# Nanobody variants against a bacterial globin-sensor protein

The target was a bacterial globin-sensor domain-containing protein. All structures and binding outcomes described here were computed rather than measured.

Target sequence: MVDSIKLLDVTEQNVEEIAEHWAMEVQKNKRTTHYQNIKKEKLVVYAIDFYRNLKKLLVPDDRIEFTQKYFLKYAKKCHEIGIPLHEAIYGLNLMRRHMWLYADFQAIFIDALEHNQAIDSIMRIMLMMDYAVYEITQYYLDKQ

Starting nanobody: EVQLVESGGGLVQAGGSLRLSCVASGITYISKAMAWYRQPPGNERDWVATIYRTSTFYADSVKGRFTVSRDNAKNTLYLQMNSLEPEDTATYYCWDLTRDIWGQGTLVTVSS

The two are predicted to dock like this:
Amino acid sequence: MVDSIKLLDVTEQNVEEIAEHWAMEVQKNKRTTHYQNIKKEKLVVYAIDFYRNLKKLLVPDDRIEFTQKYFLKYAKKCHEIGIPLHEAIYGLNLMRRHMWLYADFQAIFIDALEHNQAIDSIMRIMLMMDYAVYEITQYYLDKQ
Amino acid sequence: EVQLVESGGGLVQAGGSLRLSCVASGITYISKAMAWYRQPPGNERDWVATIYRTSTFYADSVKGRFTVSRDNAKNTLYLQMNSLEPEDTATYYCWDLTRDIWGQGTLVTVSS
């Protein structure tokens, strides 16, 4: 377990604060207006769940089943609370973005070894997002 | 080491009330996000209630009957259960959402 770990450790240590910042942004962002219909504190609880599970979501291929089940549950929840597909996707992208913003990317990754670890983390997150987009889109299409 | 210990379970007649407590040790403050779950005999754990700071959220099956609250000075989470029904029979678990730590559970049995 080598690192990307600074990013994940910072996220784990600050889960509630990152979740609060995401909830605030998703409610004011013009591309996620349906999130305004949900109490902010409920959104914070949902985001805490996402950020707390990040390490599990970024584990090697033998954990693909976990990732697929997780984003199926995520899609179900978004649909149940009235979030349209494009906002569910954009809101998830905001979760990824706020993780980076909070971690102060430049301060964490200042030498060559840490830059390689940051690139690996980015690639793993991109793969996770690919699975998430597939599962969320499939769920919403199946509900049409 | 952080530990959560539930108490207050027991046998109660339908229509009765119980108050569950969950005391945290090994930390200065319980997390802002705490929850109660329950596991009926032979079933999976079901969500009951969540509290984030002072905001509370409830499963439809317990709305109006159960109240979650916290006392940060005592590092304690509470669940006040009123108008108990036999369907409320379960082992009740305290969960720290942020730390992902569960208590051992306390059994509540509601007789008809």

Residues are numbered sequentially along each chain, not by an antibody scheme.

The starting design sat against a helical face of the target. In CDR1, Lys32 formed a salt bridge with target Glu20 and a backbone hydrogen bond to target Glu16. In CDR2, Tyr52 hydrogen-bonded to target Glu20 and lay against Glu41, Val44, Val45 and Ile48. Binder Arg53 also paired with target Glu20, while binder Ser55 and Phe57 rested by target Glu41. In CDR3, Thr98 hydrogen-bonded to target Glu16, and binder Trp95, Leu97 and Asp100 gathered around target Arg52.

## 1. Ser31Leu and Tyr52Arg

The binder with Ser31Leu and Tyr52Arg was predicted to bind far less avidly than the starting design. Ser31 had only grazed target Glu16, whereas Tyr52 had linked target Glu20 to a hydrophobic patch. Arginine may have been a poor substitute for that ring, but the variant had no reliable pose in which to check this.

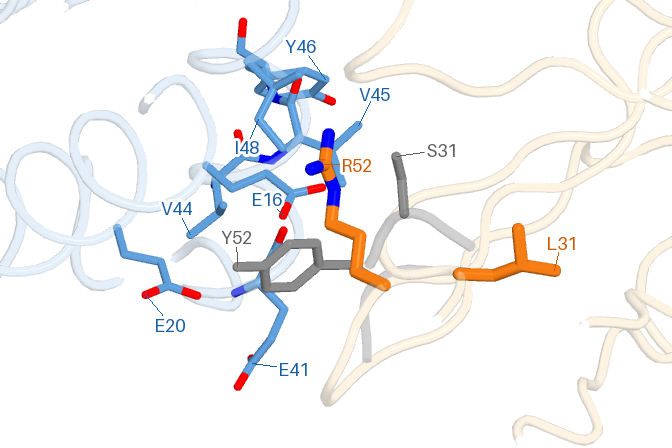
Tyr52Arg and Ser31Leu overlaid on the earlier pose, with old side chains gray, new ones orange and target residues, including Glu16, Glu20 and Val45, blue. The close-ups each come from a single predicted structure, whose polar contacts are dashed; the text counts only contacts that most of the models share.

## 2. Lys32Asn and Thr98Leu

The complex with the Lys32Asn and Thr98Leu variant was modelled as about as tight as before, so the start remained the working design. Asn32 gave up the salt bridge to target Glu20 but hydrogen-bonded to Glu16. Leu98 lost threonine's hydrogen bond and lay against target Glu16 and Ile48. Binder Tyr52 and Arg53 gained polar contacts with target Glu16, which may have offset the losses.

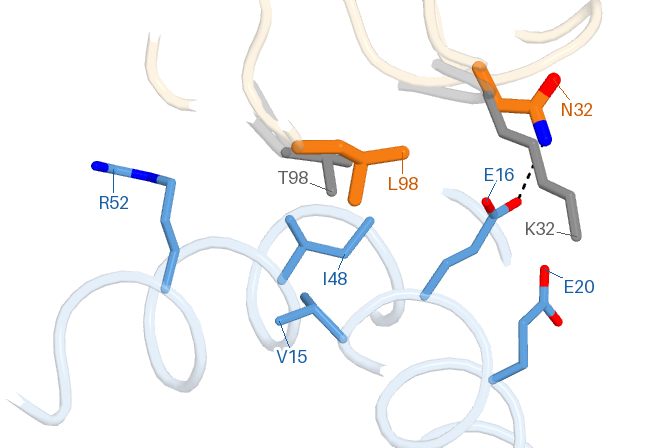
Thr98Leu and Lys32Asn beside target Glu16, Glu20 and Ile48.

## 3. Lys32Tyr and Leu97Tyr

The computed effect of Lys32Tyr and Leu97Tyr on binding was severely detrimental. Lys32 had paired with target Glu20, and the Leu97 backbone had hydrogen-bonded to target Arg52. Exchanging a flexible cation for a bulky neutral ring beside the glutamates was a plausible cost, although no dependable structure emerged to confirm it.

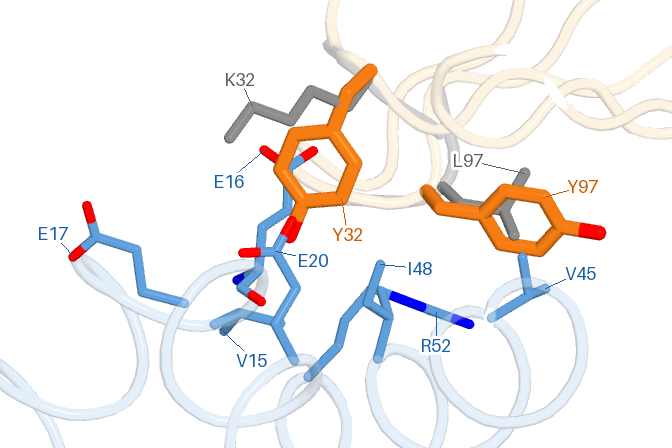
Leu97Tyr and Lys32Tyr overlaid on the earlier pose, near target Glu20, Ile48 and Arg52.

## 4. Tyr52His and Ser55Asp

Carrying Tyr52His and Ser55Asp, the binder was expected to attach much less firmly, and its placement was uncertain. The smaller, more polar histidine may not have spanned target Glu20 and the hydrophobic patch as tyrosine had. Aspartate also put a negative charge where Ser55 had touched target Glu41. Either replacement could have been responsible.

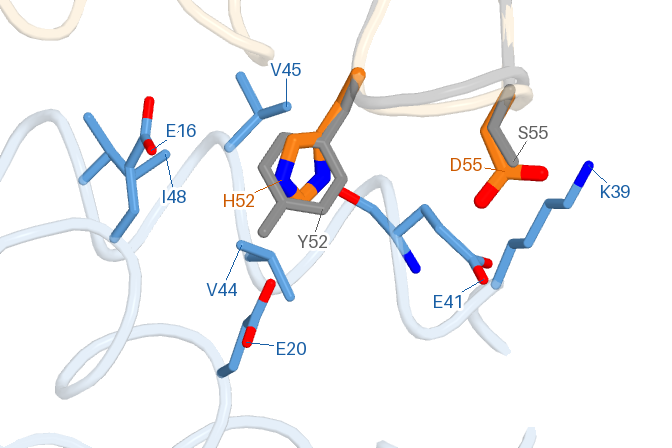
Tyr52His and Ser55Asp overlaid on the earlier pose, near target Glu20, Glu41 and Val45.

## 5. Tyr52Phe and Ser55Tyr

There was reason to expect that Tyr52Phe with Ser55Tyr made binding far weaker. Phenylalanine kept the ring but lacked the hydroxyl for hydrogen bonding to target Glu20, while Tyr55 added bulk where serine had met target Glu41. Without a trustworthy pose, a lost bond could not be distinguished from crowding.

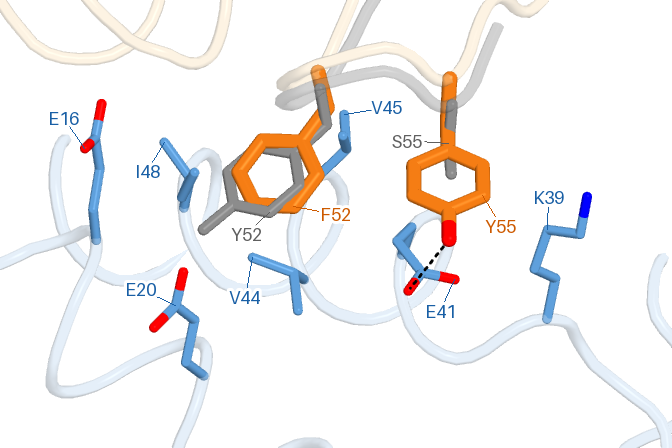
Tyr52Phe and Ser55Tyr beside target Glu20, Glu41 and Val44.

## 6. Phe57Tyr and Thr98Arg

Phe57Tyr and Thr98Arg were evaluated together. This binder was predicted to bind much more weakly than the working design and found no clear position. Phe57 had leaned on target Lys39, Glu41 and Lys42, and Thr98 on target Val15 and Glu16. Those contacts did not explain the loss, since arginine might have suited a neighboring glutamate.

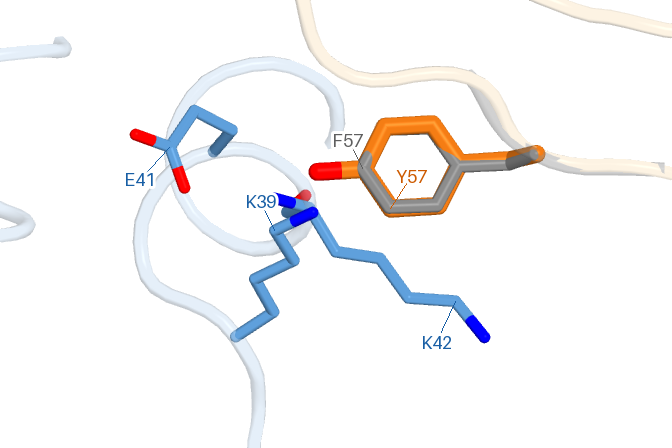
Phe57Tyr overlaid on the earlier pose, near target Lys39, Glu41 and Lys42.

## 7. Ser31Thr and Leu97Ala

With Ser31Thr and Leu97Ala, the binder was expected to bind far less avidly, and it could not be placed reliably. The old contacts offered little explanation. Ser31 had scarcely reached target Glu16, and Leu97 had bonded to target Arg52 through its backbone, which alanine shares. An effect on loop shape was possible.

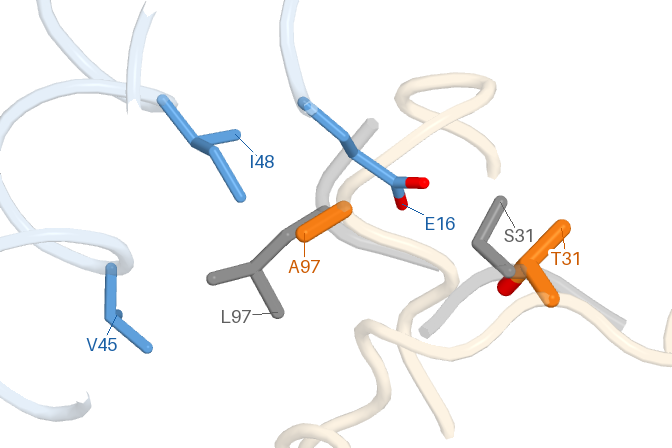
Leu97Ala and Ser31Thr overlaid on the earlier pose, near target Glu16, Val45 and Ile48.

## 8. Ser55Gly and Asp100Phe

The complex with the Ser55Gly and Asp100Phe variant was computed to be much looser, with no well-defined arrangement. Phenylalanine could not keep the salt bridge from Asp100 to target Arg52, and glycine removed a side chain beside target Glu41 while allowing more backbone motion. Either change may have undermined the starting pose.

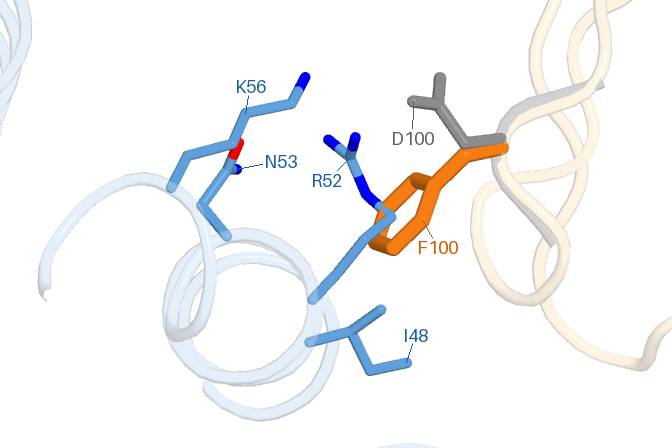
Asp100Phe overlaid on the earlier pose, near target Arg52, Asn53 and Lys56.

## 9. Lys32Asp and Thr98Leu

The predicted effect of Lys32Asp and Thr98Leu on binding was detrimental. Asp32 lost the salt bridge to target Glu20 and brought a like charge close to Glu16. Leu98 touched target Glu16 and made a backbone hydrogen bond to Arg52. New polar contacts appeared elsewhere, but binder Tyr52 no longer nestled against target Glu20 and Ile48. Variant 2 differed only in having Asn32, which pointed to charge repulsion as the likely cause.

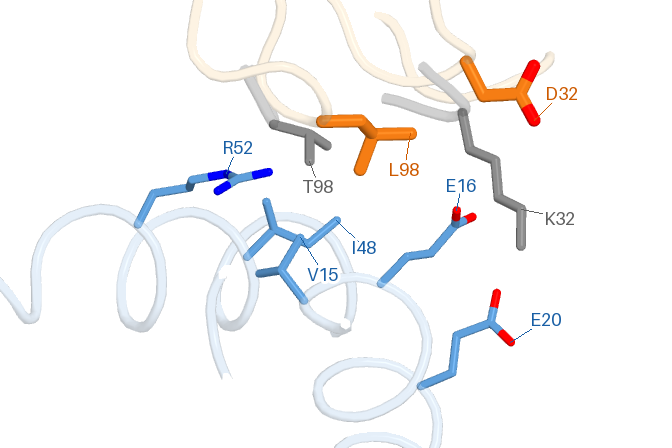
Thr98Leu and Lys32Asp beside target Glu16, Glu20 and Arg52.

## 10. Arg53Lys and Phe57Leu

Carrying Arg53Lys and Phe57Leu, the binder was predicted to attach more firmly, and it became the working design. The pose shifted. Lys53 lay against target Glu41, whereas arginine had paired with Glu20. Leu57 left the charged residues that phenylalanine had touched and settled on target Val45, Tyr46 and Asp49, a more hydrophobic surface that plausibly suited it.

Binder Ala33 and Tyr52 gained contact with target Glu16, and binder Thr54 hydrogen-bonded to target Glu41. The backbone hydrogen bonds from binder Lys32 and Leu97 disappeared. Neither replacement could be credited alone.

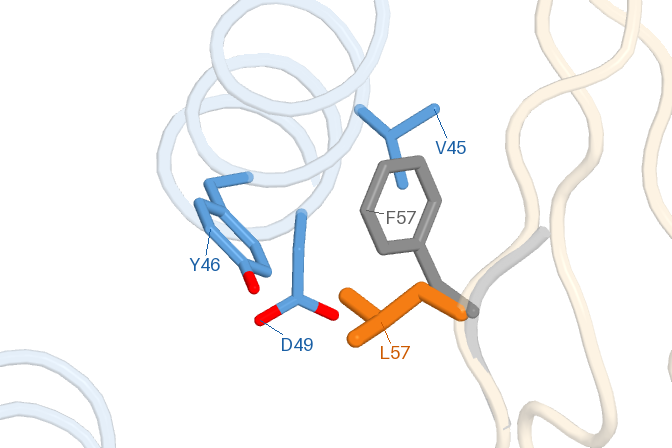
Phe57Leu beside target Val45, Tyr46 and Asp49, with the old binder overlaid on the new pose.

## 11. Thr54Glu and Thr98Gln

There was reason to expect that Thr54Glu with Thr98Gln made binding far weaker than in the new working design. Both threonines had supplied hydrogen bonds, Thr54 to target Glu41 and Thr98 to target Glu16. Longer side chains may have disturbed that geometry, but the pose was too uncertain to show which mattered.

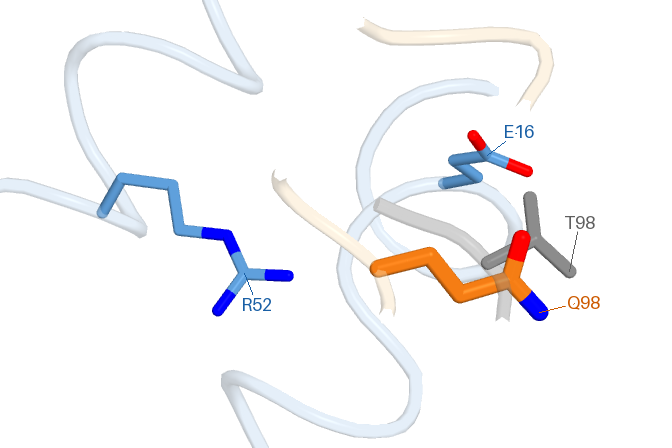
Thr98Gln beside target Glu16 and Arg52.

## 12. Lys53Tyr and Thr54Glu

Lys53Tyr and Thr54Glu were evaluated next. This binder was computed to bind much more weakly and lacked a convincing pose. Lys53 and Thr54 had both contacted target Glu41. Removing the positive charge while adding a negative one may have left the loop poorly matched to that glutamate.

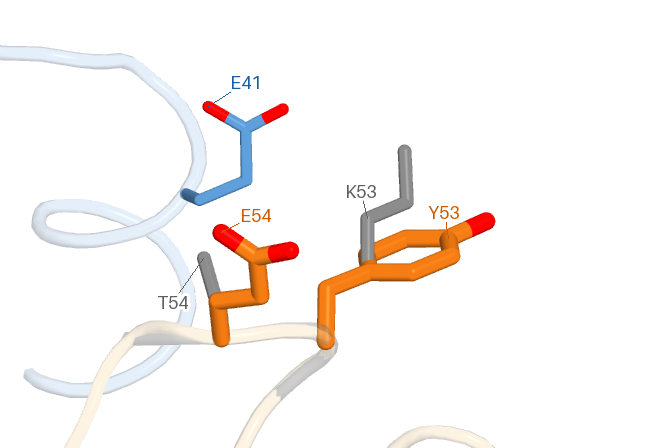
Lys53Tyr and Thr54Glu beside target Glu41.

## 13. Tyr52His and Thr54Asp

The binder with Tyr52His and Thr54Asp was predicted to bind far less avidly, and its position was unresolved. Tyr52 had reached target Glu16, Glu20, Glu41, Val44 and Ile48, while Thr54 had bonded to target Glu41. Histidine had now fared badly with two different partners, suggesting a need for tyrosine, although both partners also added an acid.

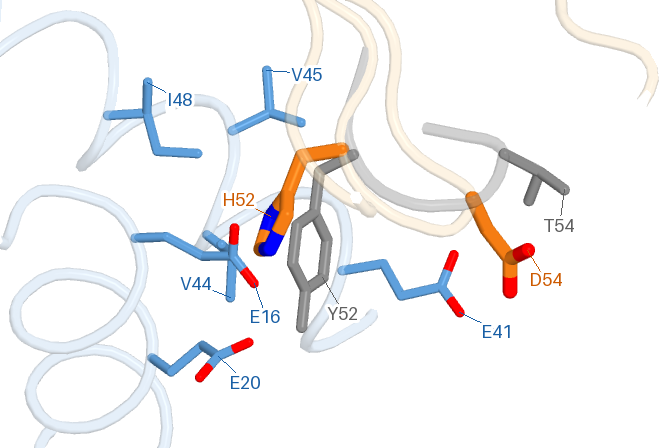
Tyr52His and Thr54Asp overlaid on the earlier pose, near target Glu20, Glu41 and Ile48.

## 14. Lys53Glu and Leu57Val

The complex with the Lys53Glu and Leu57Val variant was modelled as much less tight. The charge reversal at position 53 probably opposed target Glu41, and the shorter valine may have fallen short of target Val45, Tyr46 and Asp49. No reliable structure was available to separate these explanations.

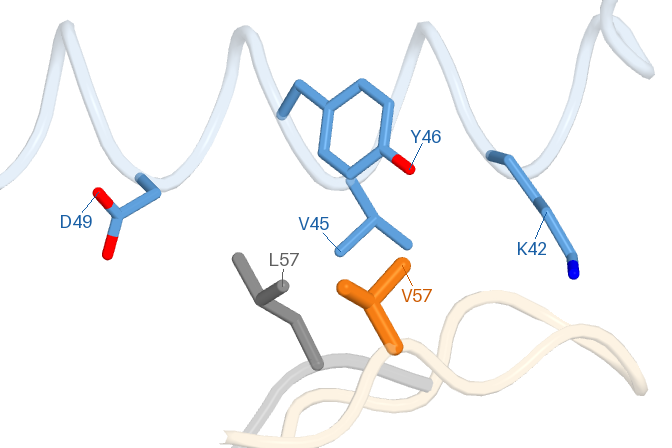
Leu57Val beside target Val45, Tyr46 and Asp49.

## 15. Thr54Glu and Asp100Tyr

The computed effect of Thr54Glu and Asp100Tyr on binding was favorable, and both entered the working design. Glu54 lost threonine's hydrogen bond and only brushed target Glu41. Asp100 had no consistent partner in the shifted pose, whereas Tyr100 lay against target Glu12 and Gln13. That added surface was the likelier source of the gain, though it was not tested alone. Glu54 was evidently tolerable here, turning suspicion toward Thr98Gln and Lys53Tyr in variants 11 and 12.

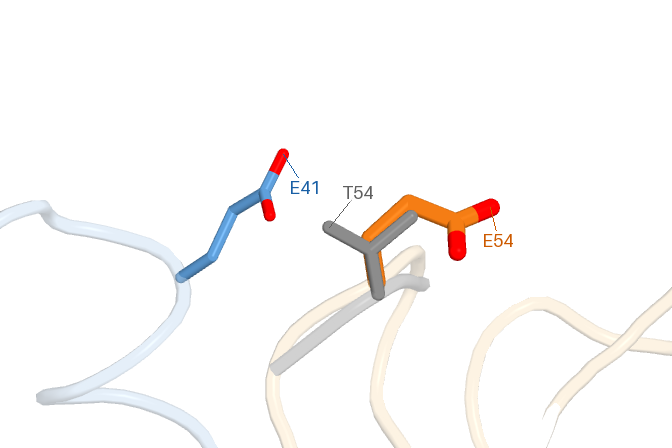
Thr54Glu beside target Glu41.

## 16. Lys32Arg and Leu97Tyr

Carrying Lys32Arg and Leu97Tyr, the binder was expected to attach more firmly, and both replacements were kept. Lysine had paired only with target Glu20, but arginine's broad guanidinium group bridged Glu16 and Glu20. Tyr97 rested against target Val15 and Ile48, which leucine had hardly reached. Tyr97 had also appeared in variant 3, so that loss probably reflected Tyr32 or the earlier pose.

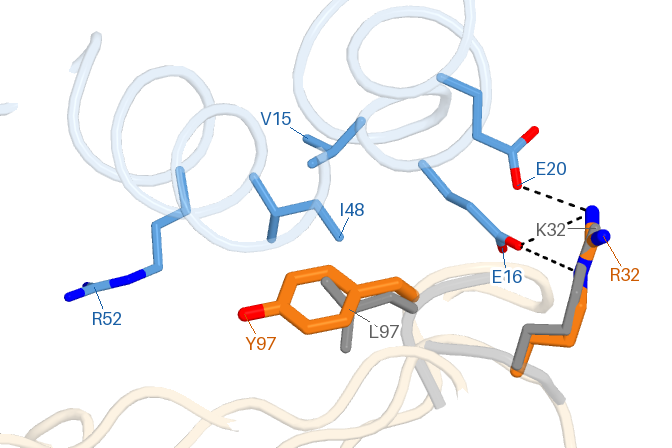
Leu97Tyr and Lys32Arg beside target Val15, Glu16, Glu20 and Ile48.

## 17. Leu57Phe and Tyr100Asp

There was reason to expect that Leu57Phe and Tyr100Asp, both returns to starting residues, made binding far weaker. No settled pose emerged. Aspartate put a like charge where Tyr100 had hydrogen-bonded to target Glu12 and touched Gln13. Phenylalanine may also have fitted poorly into leucine's place on target Val45 and Tyr46.

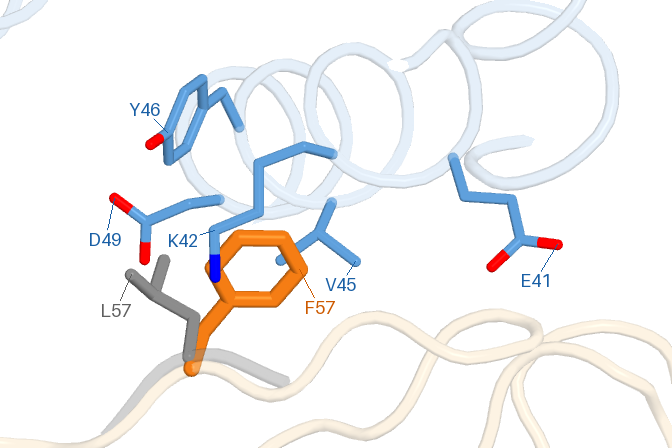
Leu57Phe overlaid on the earlier pose, near target Val45, Tyr46 and Asp49.

## 18. Arg32Ser and Ser55Arg

Arg32Ser and Ser55Arg were evaluated together. This binder was predicted to bind much more weakly, with no dependable placement. Serine could not supply the salt bridges to target Glu16 and Glu20, and arginine may have crowded the spot where Ser55 had bonded to target Glu41 and touched Lys42. Net charge was unchanged, so it could not account for the loss.

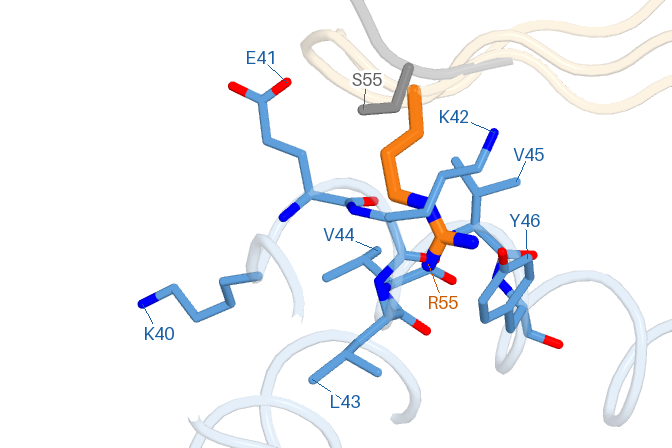
Ser55Arg overlaid on the earlier pose, near target Glu41, Lys42 and Val45.

## The resulting design

Variant 16 was the best overall and was predicted to bind far better than the start, with a confidently modelled interface. It carried Lys32Arg, Arg53Lys, Thr54Glu, Phe57Leu, Leu97Tyr and Asp100Tyr.

Final sequence: EVQLVESGGGLVQAGGSLRLSCVASGITYISRAMAWYRQPPGNERDWVATIYKESTLYADSVKGRFTVSRDNAKNTLYLQMNSLEPEDTATYYCWDYTRYIWGQGTLVTVSS

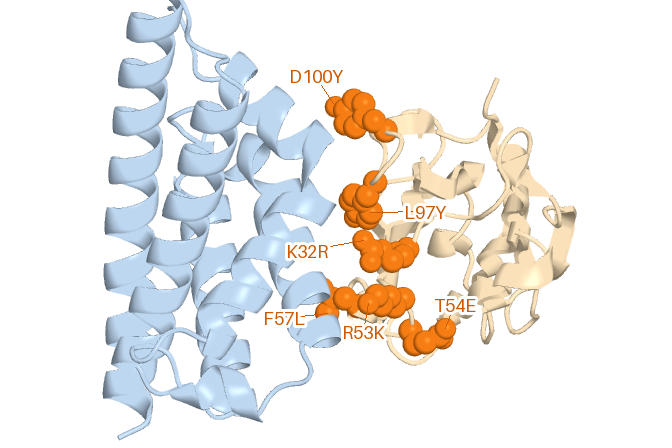
The whole final complex, with the target pale blue, the binder pale orange and side chains that differ from the start as orange spheres.

## What this target wants from a binder

The predictions favored cations and hydrogen-bond donors facing the target's glutamates, with nonpolar surface between them. Binder Tyr52 was central, bonding to target Glu20 while covering Val44 and Ile48. Around it, the preferred binder residues were arginine at 32 for target Glu16 and Glu20, lysine at 53 and a small polar serine at 55 for target Glu41, and threonine at 98 for target Glu16.

For packing, the predictions favored leucine at 57 on target Val45 and Tyr46, tyrosine at 97 on target Val15 and Ile48, and tyrosine at 100 on target Glu12 and Gln13. The framework also took part, with binder Trp47 against target Arg52 and binder Asp60 paired with target Lys73.

The clearest thing to avoid was an acid at binder position 32. The predictions also disfavored every variant that replaced Tyr52 or Ser55 or removed the positive charge at 53, although those replacements always came paired with another. An acid was tolerated at 54, where it hardly met the target, suggesting that charge mattered most at points of close contact.